Mutations in a minibinder against a YbjN domain-containing protein

The target was a YbjN domain-containing protein from Cyanophyceae.

Target sequence: MSSRLESDIVQMLNEDGWNLVPDKKQGLYVTSFEGENGIYQLYLNVMNLDNQLLITYSYIPIKSPKDKIAAVALLLNKINRELYFGNFEIDYTNGEIAFRNGMHFLGEEFTKYMAVNTISSCAFTVDKYFPAIKFLINTKISPEDALKQVKRDRSSP

Starting binder sequence: MKEKEMEIILNDKGLQKLMDLLAEFKDKIDIIVTVEDDDDDETIMKFELKVGDKTLTLTVTVSDEVTEDYTEVIEEVKEELEEMIKEAA

Backbone model:
Amino acid sequence: MSSRLESDIVQMLNEDGWNLVPDKKQGLYVTSFEGENGIYQLYLNVMNLDNQLLITYSYIPIKSPKDKIAAVALLLNKINRELYFGNFEIDYTNGEIAFRNGMHFLGEEFTKYMAVNTISSCAFTVDKYFPAIKFLINTKISPEDALKQVKRDRSSP
Amino acid sequence: MKEKEMEIILNDKGLQKLMDLLAEFKDKIDIIVTVEDDDDDETIMKFELKVGDKTLTLTVTVSDEVTEDYTEVIEEVKEELEEMIKEAA
Repeated sequence: MSSRLESDIVQMLNEDGWNLVPDKKQGLYVTSFEGENGIYQLYLNVMNLDNQLLITYSYIPIKSPKDKIAAVALLLNKINRELYFGNFEIDYTNGEIAFRNGMHFLGEEFTKYMAVNTISSCAFTVDKYFPAIKFLINTKISPEDALKQVKRDRSSP
Repeated sequence: MKEKEMEIILNDKGLQKLMDLLAEFKDKIDIIVTVEDDDDDETIMKFELKVGDKTLTLTVTVSDEVTEDYTEVIEEVKEELEEMIKEAA
């Protein structure tokens, strides 16, 4: 199930209150995050390979209908250009919208801050942009206007 | 009446409740949203809610400084939409 590094990372995050639990069928960890705008499942995978990779991701809790996929993709691209790390993606076959964030880390110098920043960025980014995505899916709003209603000064991570 | 206007002041939570309401009607009405003014303290949004030749226009000011109970305003919007849909049937 886990390496020593994986166990250390999960312990660090659970000491910070993330409450990660193993999902044996998927070989990863899961938790629930309640943000200001919704409730999200966060997934964490530690690739205990030569790369020492930490991957976190989550899904926007609605899917895009087929006729909105192109507009959502445009909105997600506009959002991604504002992000320092991570990216949104949409699956054109089923309208699933995900945010993925990851980091490579150097061996024994991995810190609690690095783990917390990675999962926090995932949690807060999906929560920050969920309202814009919901507006775009449910109304005839332009991607530009949908993005404008996201207020960066009021709940910035 | 073919056109009606309402001016509404909401916070972000109220805006999300308005969107939840409007989503219930999306198969029956056209919901067109534009952002007309956006700054650090407030956003002004225009909602054009159309059924047939009838239009209800909501001018929504969204500000975090607003703390009033938005339940009554959301119910007023719901009642107007239900009336518009019934009259268009």

All structures and binding changes were computed predictions, not laboratory measurements.

The first mutant changed binder aspartate 12 to glycine, aspartate 30 to glutamate and aspartate 38 to glutamine. Asp12 had no stable target contact, Asp30 formed a salt bridge with target Lys140, and Asp38 grazed target Lys148. Introduced into the starting design, the mutations produced a predicted gain in binding, and this mutant became the template, the best design so far and the basis for further mutations. Gly12 made no lasting contact, Glu30 kept the salt bridge and added packing, and Gln38 lay against target Lys148, hydrogen-bonding to its backbone. The longer side chains may have reached the lysines more easily.

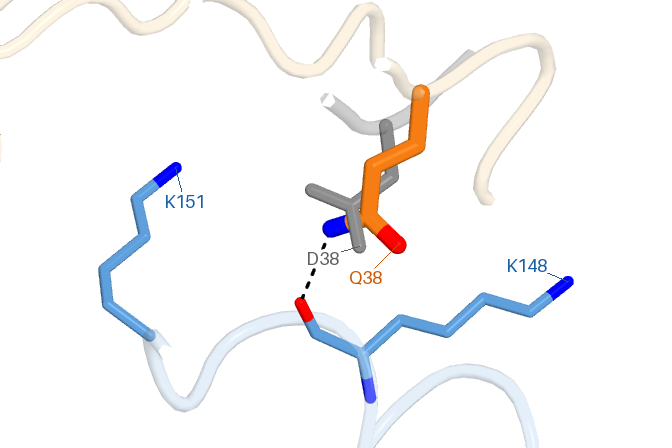
Binder aspartate 38 to glutamine near target Lys148 and Lys151, with the old side chain gray, the new one orange and target residues blue. Throughout, dashed lines are the polar contacts of just the one model drawn; the description keeps to bonds found in a majority of the models.

The next mutant changed lysine 26 to glutamine, glutamate 30 to glycine and glutamine 38 to methionine. Lys26 had hydrogen-bonded to target Asn138, while Glu30 and Gln38 held the two target lysines. This variant was predicted to bind far less avidly than the template. No reliable pose emerged, but glycine cannot form a salt bridge and methionine lacks glutamine's amide, so several polar links may have failed together.

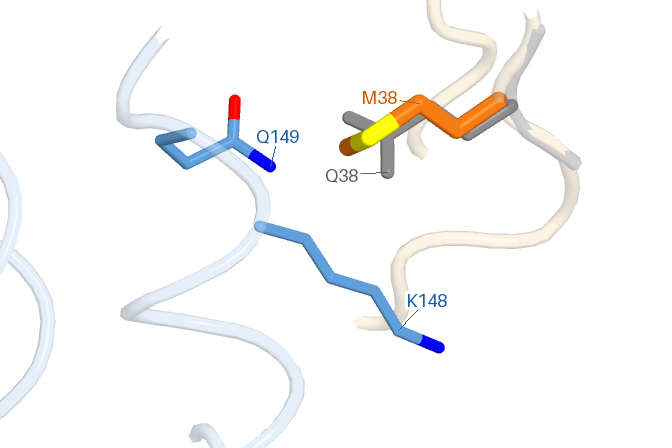
Binder glutamine 38 to methionine, laid onto the template's pose, with target Lys148 and Gln149.

Glutamine 16 to tryptophan, alanine 23 to threonine and isoleucine 31 to tyrosine were combined. In the binder's first helix, Gln16 had contacted target Pro131 and Lys134, and Ala23 target Asn138. In its second strand, Ile31 had packed against target Thr139 and shared a backbone hydrogen bond with target Lys140. When assessed, the binder was predicted to underperform the template severely. Its placement was uncertain, and crowding by the larger side chains was one possible cause.

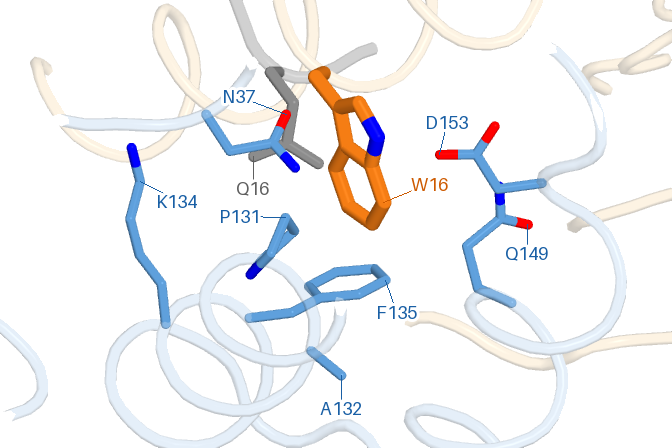
Binder glutamine 16 to tryptophan, with target residues including Asn37, Pro131, Lys134 and Phe135.

Alanine 23 to leucine, isoleucine 32 to valine and glutamine 38 to arginine altered residues touching target Asn138, Lys140 and Lys148, respectively. Applied to the template, they were predicted to be binding-neutral and were not retained. Leu23 and Val32 kept the same partners. Arg38 hydrogen-bonded to the backbone of target Lys148 and Val150 but approached target Arg152, whose like charge may have offset any benefit.

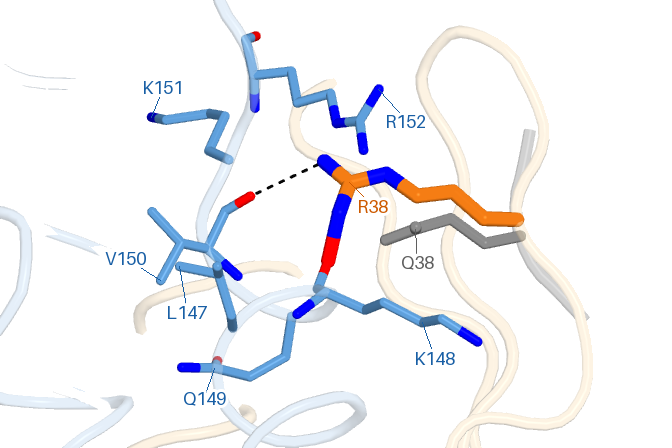
Binder glutamine 38 to arginine, with target Leu147 through Arg152.

Glutamate 30 to leucine, isoleucine 31 to leucine and isoleucine 32 to valine changed the stretch of strand lying along target Thr139 and Lys140. The main finding was that they greatly weakened the predicted interaction. The complex could not be modelled with confidence. Since Val32 had appeared in a neutral mutant, suspicion fell on the lost charge at position 30 or the loss of a strand-favoring, beta-branched residue at 31.

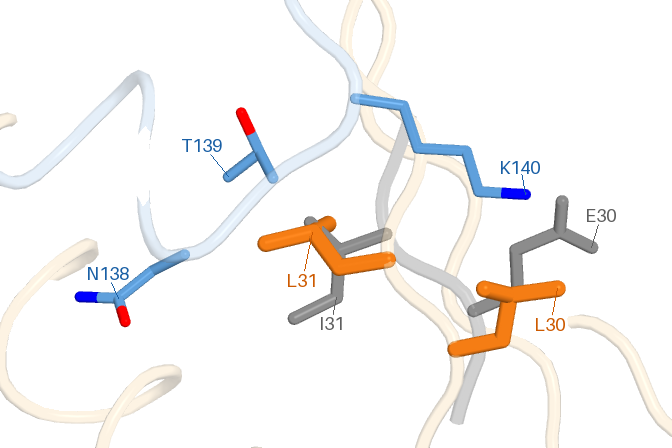
Binder isoleucine 31 to leucine and glutamate 30 to leucine, with target Asn138, Thr139 and Lys140.

Another mutant carried methionine 19 to isoleucine, isoleucine 32 to tyrosine and threonine 43 to isoleucine. Met19 had packed against target Phe135 and Thr139, Ile32 against target Lys140, and Thr43, in the third strand, had only brushed target Gln149. Introduced into the template, the set produced a gain in predicted binding and was carried forward. Ile19 kept target Phe135, Tyr32 rested on target Lys140, and Ile43 packed against target Gln149. Binder Val33 gained contact with target Phe135 as binder Leu15 lost it, while the Glu30 salt bridge and a Val33 backbone hydrogen bond, both to target Lys140, disappeared. Better nonpolar packing perhaps outweighed these losses, although no single mutation could be credited.

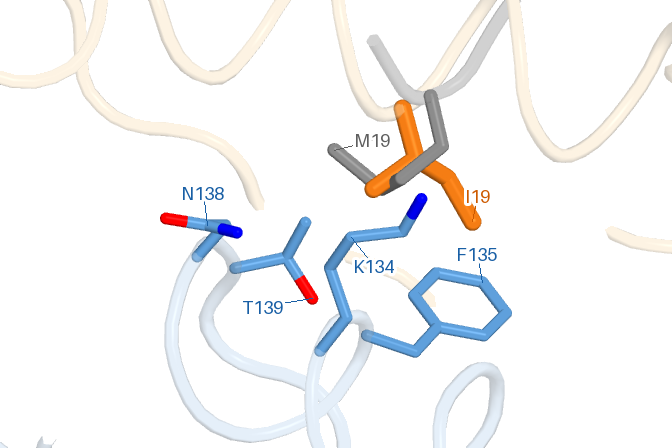
Binder methionine 19 to isoleucine, with target Lys134, Phe135, Asn138 and Thr139.

Lysine 26 to arginine, glutamate 30 to histidine and isoleucine 43 to methionine replaced the partners of target Asn138, Lys140 and Gln149. The variant was expected to bind less avidly than the template. Arg26 kept the hydrogen bond to target Asn138 but not the packing, His30 scarcely reached target Lys140, and Met43 touched target Lys148 and Gln149. Links from binder Gln16 to target Asn37 and binder Asp64 to target Lys151 also vanished, suggesting several small losses.

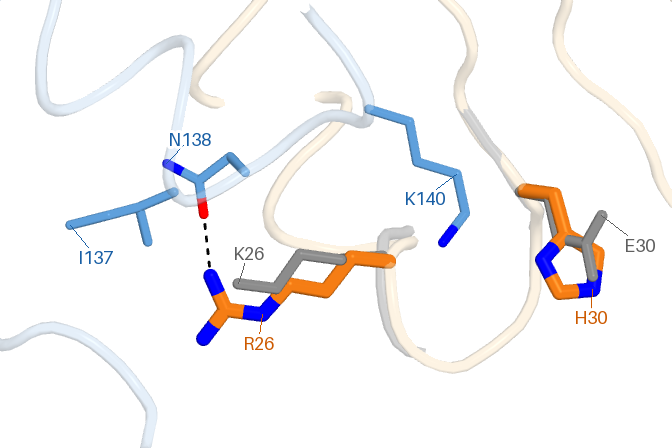
Binder lysine 26 to arginine and glutamate 30 to histidine, with target Ile137, Asn138 and Lys140.

Alanine 23 to histidine and glutamate 30 to aspartate, beside target Asn138 and Lys140, were joined by valine 35 to proline. Val35 had packed against target Asp145 and Lys148 and hydrogen-bonded through its backbone to the aspartate. On assessment, the binder fell far short of the template in predicted binding. No dependable pose was found. Proline was a plausible cause, since it lacks a backbone amide hydrogen and disrupts strands, but it was not tested alone.

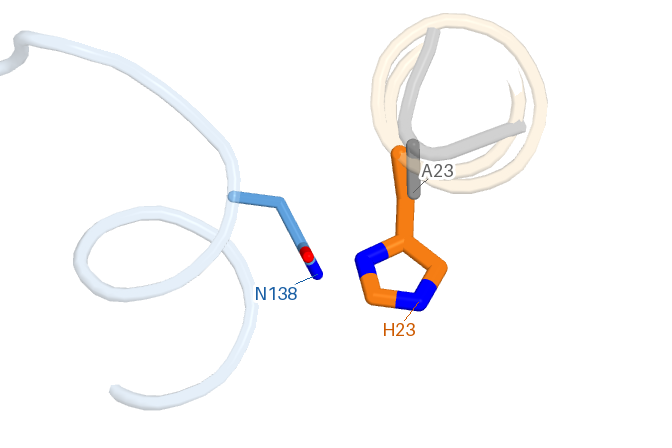
Binder alanine 23 to histidine, laid onto the template's pose, with target Asn138.

Glutamine 16 to asparagine, glutamine 38 to glutamate and threonine 55 to valine came next. Gln16 had contacted target Asn37 and Pro131, Gln38 had packed against target Lys148, and Thr55 had no persistent partner. Applied together, the mutations were computed to be binding-neutral, and the template stood. Asn16 hydrogen-bonded to target Lys134, Glu38 kept the same packing, and Val55 made no steady contact. One polar contact at position 16 apparently substituted for another.

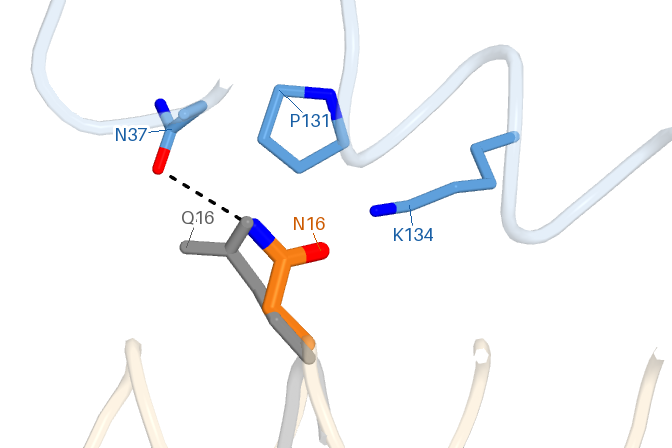
Binder glutamine 16 to asparagine, with target Asn37, Pro131 and Lys134.

Glutamine 16 to phenylalanine was combined with valine 33 to isoleucine and valine 35 to tryptophan. Gln16 had hydrogen-bonded to target Asn37, Val33 sat among target Phe135, Thr139 and Ile141, and Val35 met target Asp145 and Lys148. The key point was that the set sharply weakened the modelled interaction. The binder had no credible placement, possibly because the added bulk kept it from seating.

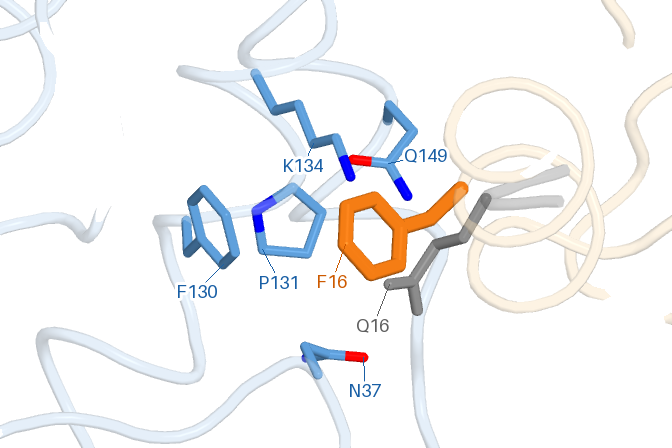
Binder glutamine 16 to phenylalanine, with target Asn37, Phe130, Pro131, Lys134 and Gln149.

Glutamine 16 to proline, made alone, replaced the residue touching target Asn37 and Pro131. Introduced into the template, it produced a loss in predicted binding. Pro16 held no stable target contact, although binder Lys26 gained a hydrogen bond to the backbone of target Ile137. Proline probably cost the polar contact and may also have strained the helix.

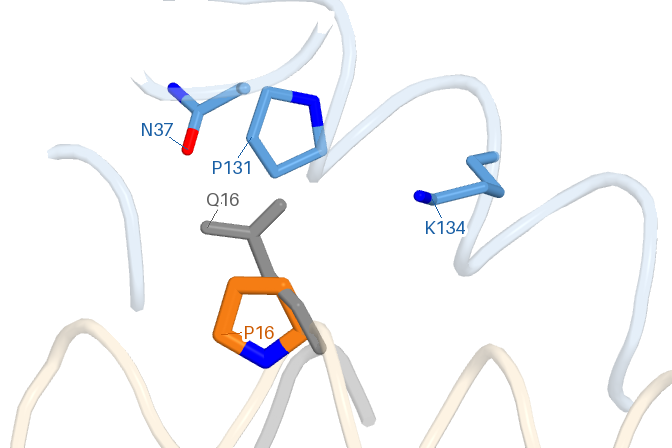
Binder glutamine 16 to proline, with target Asn37, Pro131 and Lys134.

Leucine 15 to glutamate, glutamine 16 to isoleucine and glutamate 30 to asparagine followed. Leu15 had lightly touched target Phe135 and Gln149, Gln16 had bonded to target Asn37, and Glu30 lay against target Lys140. The variant was predicted to bind less avidly than the template. Glu15 packed against target Phe135, Ile16 touched only target Pro131, and Asn30 stayed on target Lys140. Binder Val33 lost target Phe135, and binder Asp64 lost its salt bridge. A charge against an aromatic face and a missing hydrogen bond at 16 could both have contributed.

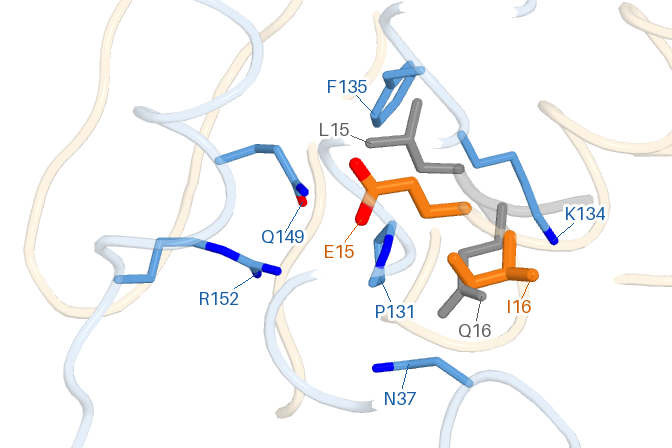
Binder glutamine 16 to isoleucine and leucine 15 to glutamate, with target residues including Asn37, Pro131 and Phe135.

Lysine 13 to glutamate, glutamate 30 to arginine and tyrosine 32 to phenylalanine were made together. Lys13 had hydrogen-bonded to the backbone of target Glu36, and the other two flanked target Lys140. Once assessed, the binder was predicted to underperform the template by a wide margin. Phe32 kept its packing, but Glu13 and Arg30 lost steady contact. Each charge reversal put like charges near each other, so repulsion was a likely explanation.

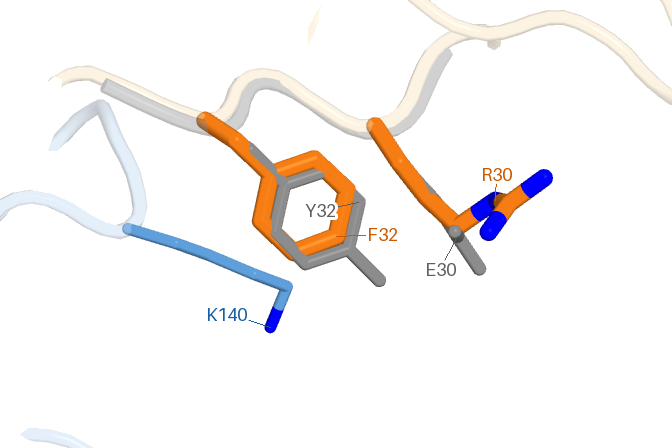
Binder tyrosine 32 to phenylalanine and glutamate 30 to arginine, with target Lys140.

Lysine 13 to histidine, valine 35 to tyrosine and isoleucine 43 to serine changed the residues facing target Glu36, Asp145 and Lys148, and Gln149, respectively. Applied to the template, they strongly disfavored predicted binding. His13 hardly reached target Glu36, and Ser43 lost contact. Tyr35 kept the packing and gained hydrogen bonds to target Gln149, but lacked the backbone bond to target Asp145. The new bonds seemingly could not compensate for the lost contacts.

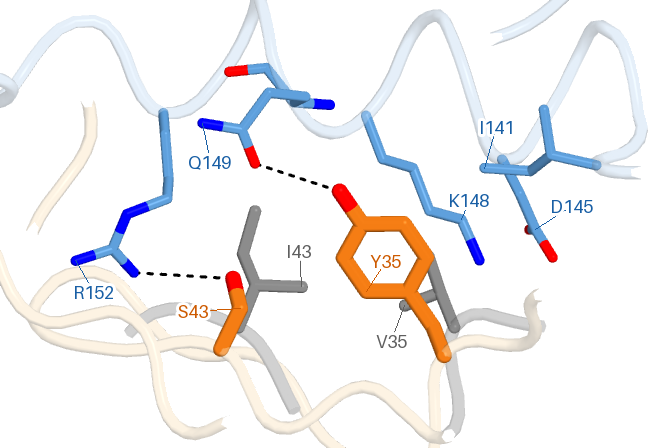
Binder valine 35 to tyrosine and isoleucine 43 to serine, with target Ile141, Asp145, Lys148, Gln149 and Arg152.

Methionine 45 to phenylalanine, made alone, replaced a third-strand residue packed against target Phe135 and Gln149. The point to note was that it strengthened the predicted interaction, and this mutant became the template. Phe45 contacted target Phe135 and Ile141, while binder Gln16 moved its hydrogen bond from target Asn37 to Lys134. The rigid ring probably filled this hydrophobic patch better than the flexible methionine.

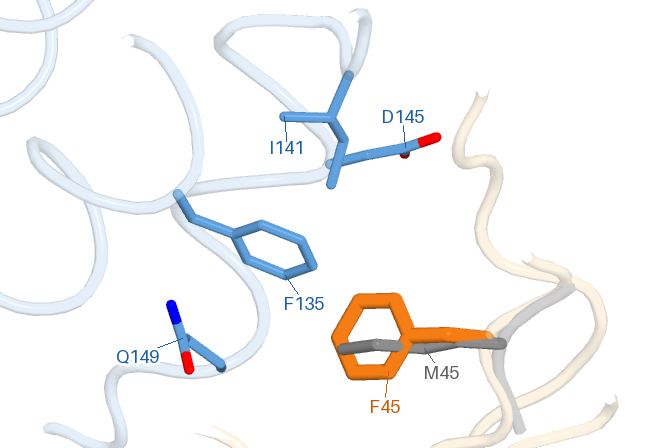
Binder methionine 45 to phenylalanine, with target Phe135, Ile141, Asp145 and Gln149.

Valine 33 to leucine, also made alone, altered the residue nestled among target Phe135, Thr139 and Ile141. Introduced into the template, it produced a large loss in predicted binding. No trustworthy pose remained. One added carbon and a shifted branch point apparently exceeded a tight site, consistent with the earlier result for the mutant containing Ile33.

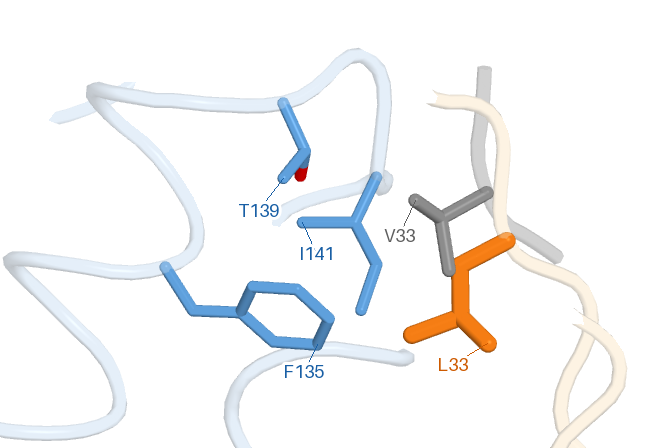
Binder valine 33 to leucine, with target Phe135, Thr139 and Ile141.

The best design overall was the Phe45 mutant, which also carried Gly12, Ile19, Glu30, Tyr32, Gln38 and Ile43. Its interface was confidently modelled, and its predicted binding far exceeded that of the starting design.

Final binder sequence: MKEKEMEIILNGKGLQKLIDLLAEFKDKIEIYVTVEDQDDDEIIFKFELKVGDKTLTLTVTVSDEVTEDYTEVIEEVKEELEEMIKEAA

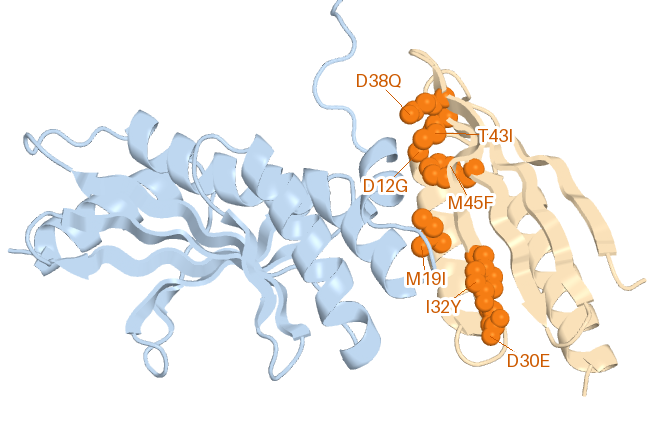
The final complex, with the target pale blue, the binder pale orange and side chains differing from the start as orange spheres.

The predictions favored closely fitted nonpolar packing around target Phe135, Thr139 and Ile141, supplied by binder Ile19, Ile31, Val33, Phe45 and Phe47. Single mutations supported an aromatic ring at 45 and a small valine at 33. Binder Ile31 and Val35 anchored the second strand through backbone hydrogen bonds to target Lys140 and Asp145, with nonpolar Ile43 nearby. At the rim, the preferred designs had an amide at binder position 16, Asp20 paired with target Lys134, Lys26 bonded to target Asn138, and Glu30 and Tyr32 beside target Lys140. Position 38 tolerated either charge. The predictions argued against enlarging Val33 or placing proline at 16 and, less certainly because those mutations came in groups, against aromatics at 16 or 35, proline at 35, replacing Ile31, serine at 43, and like charges facing target Glu36 or Lys140.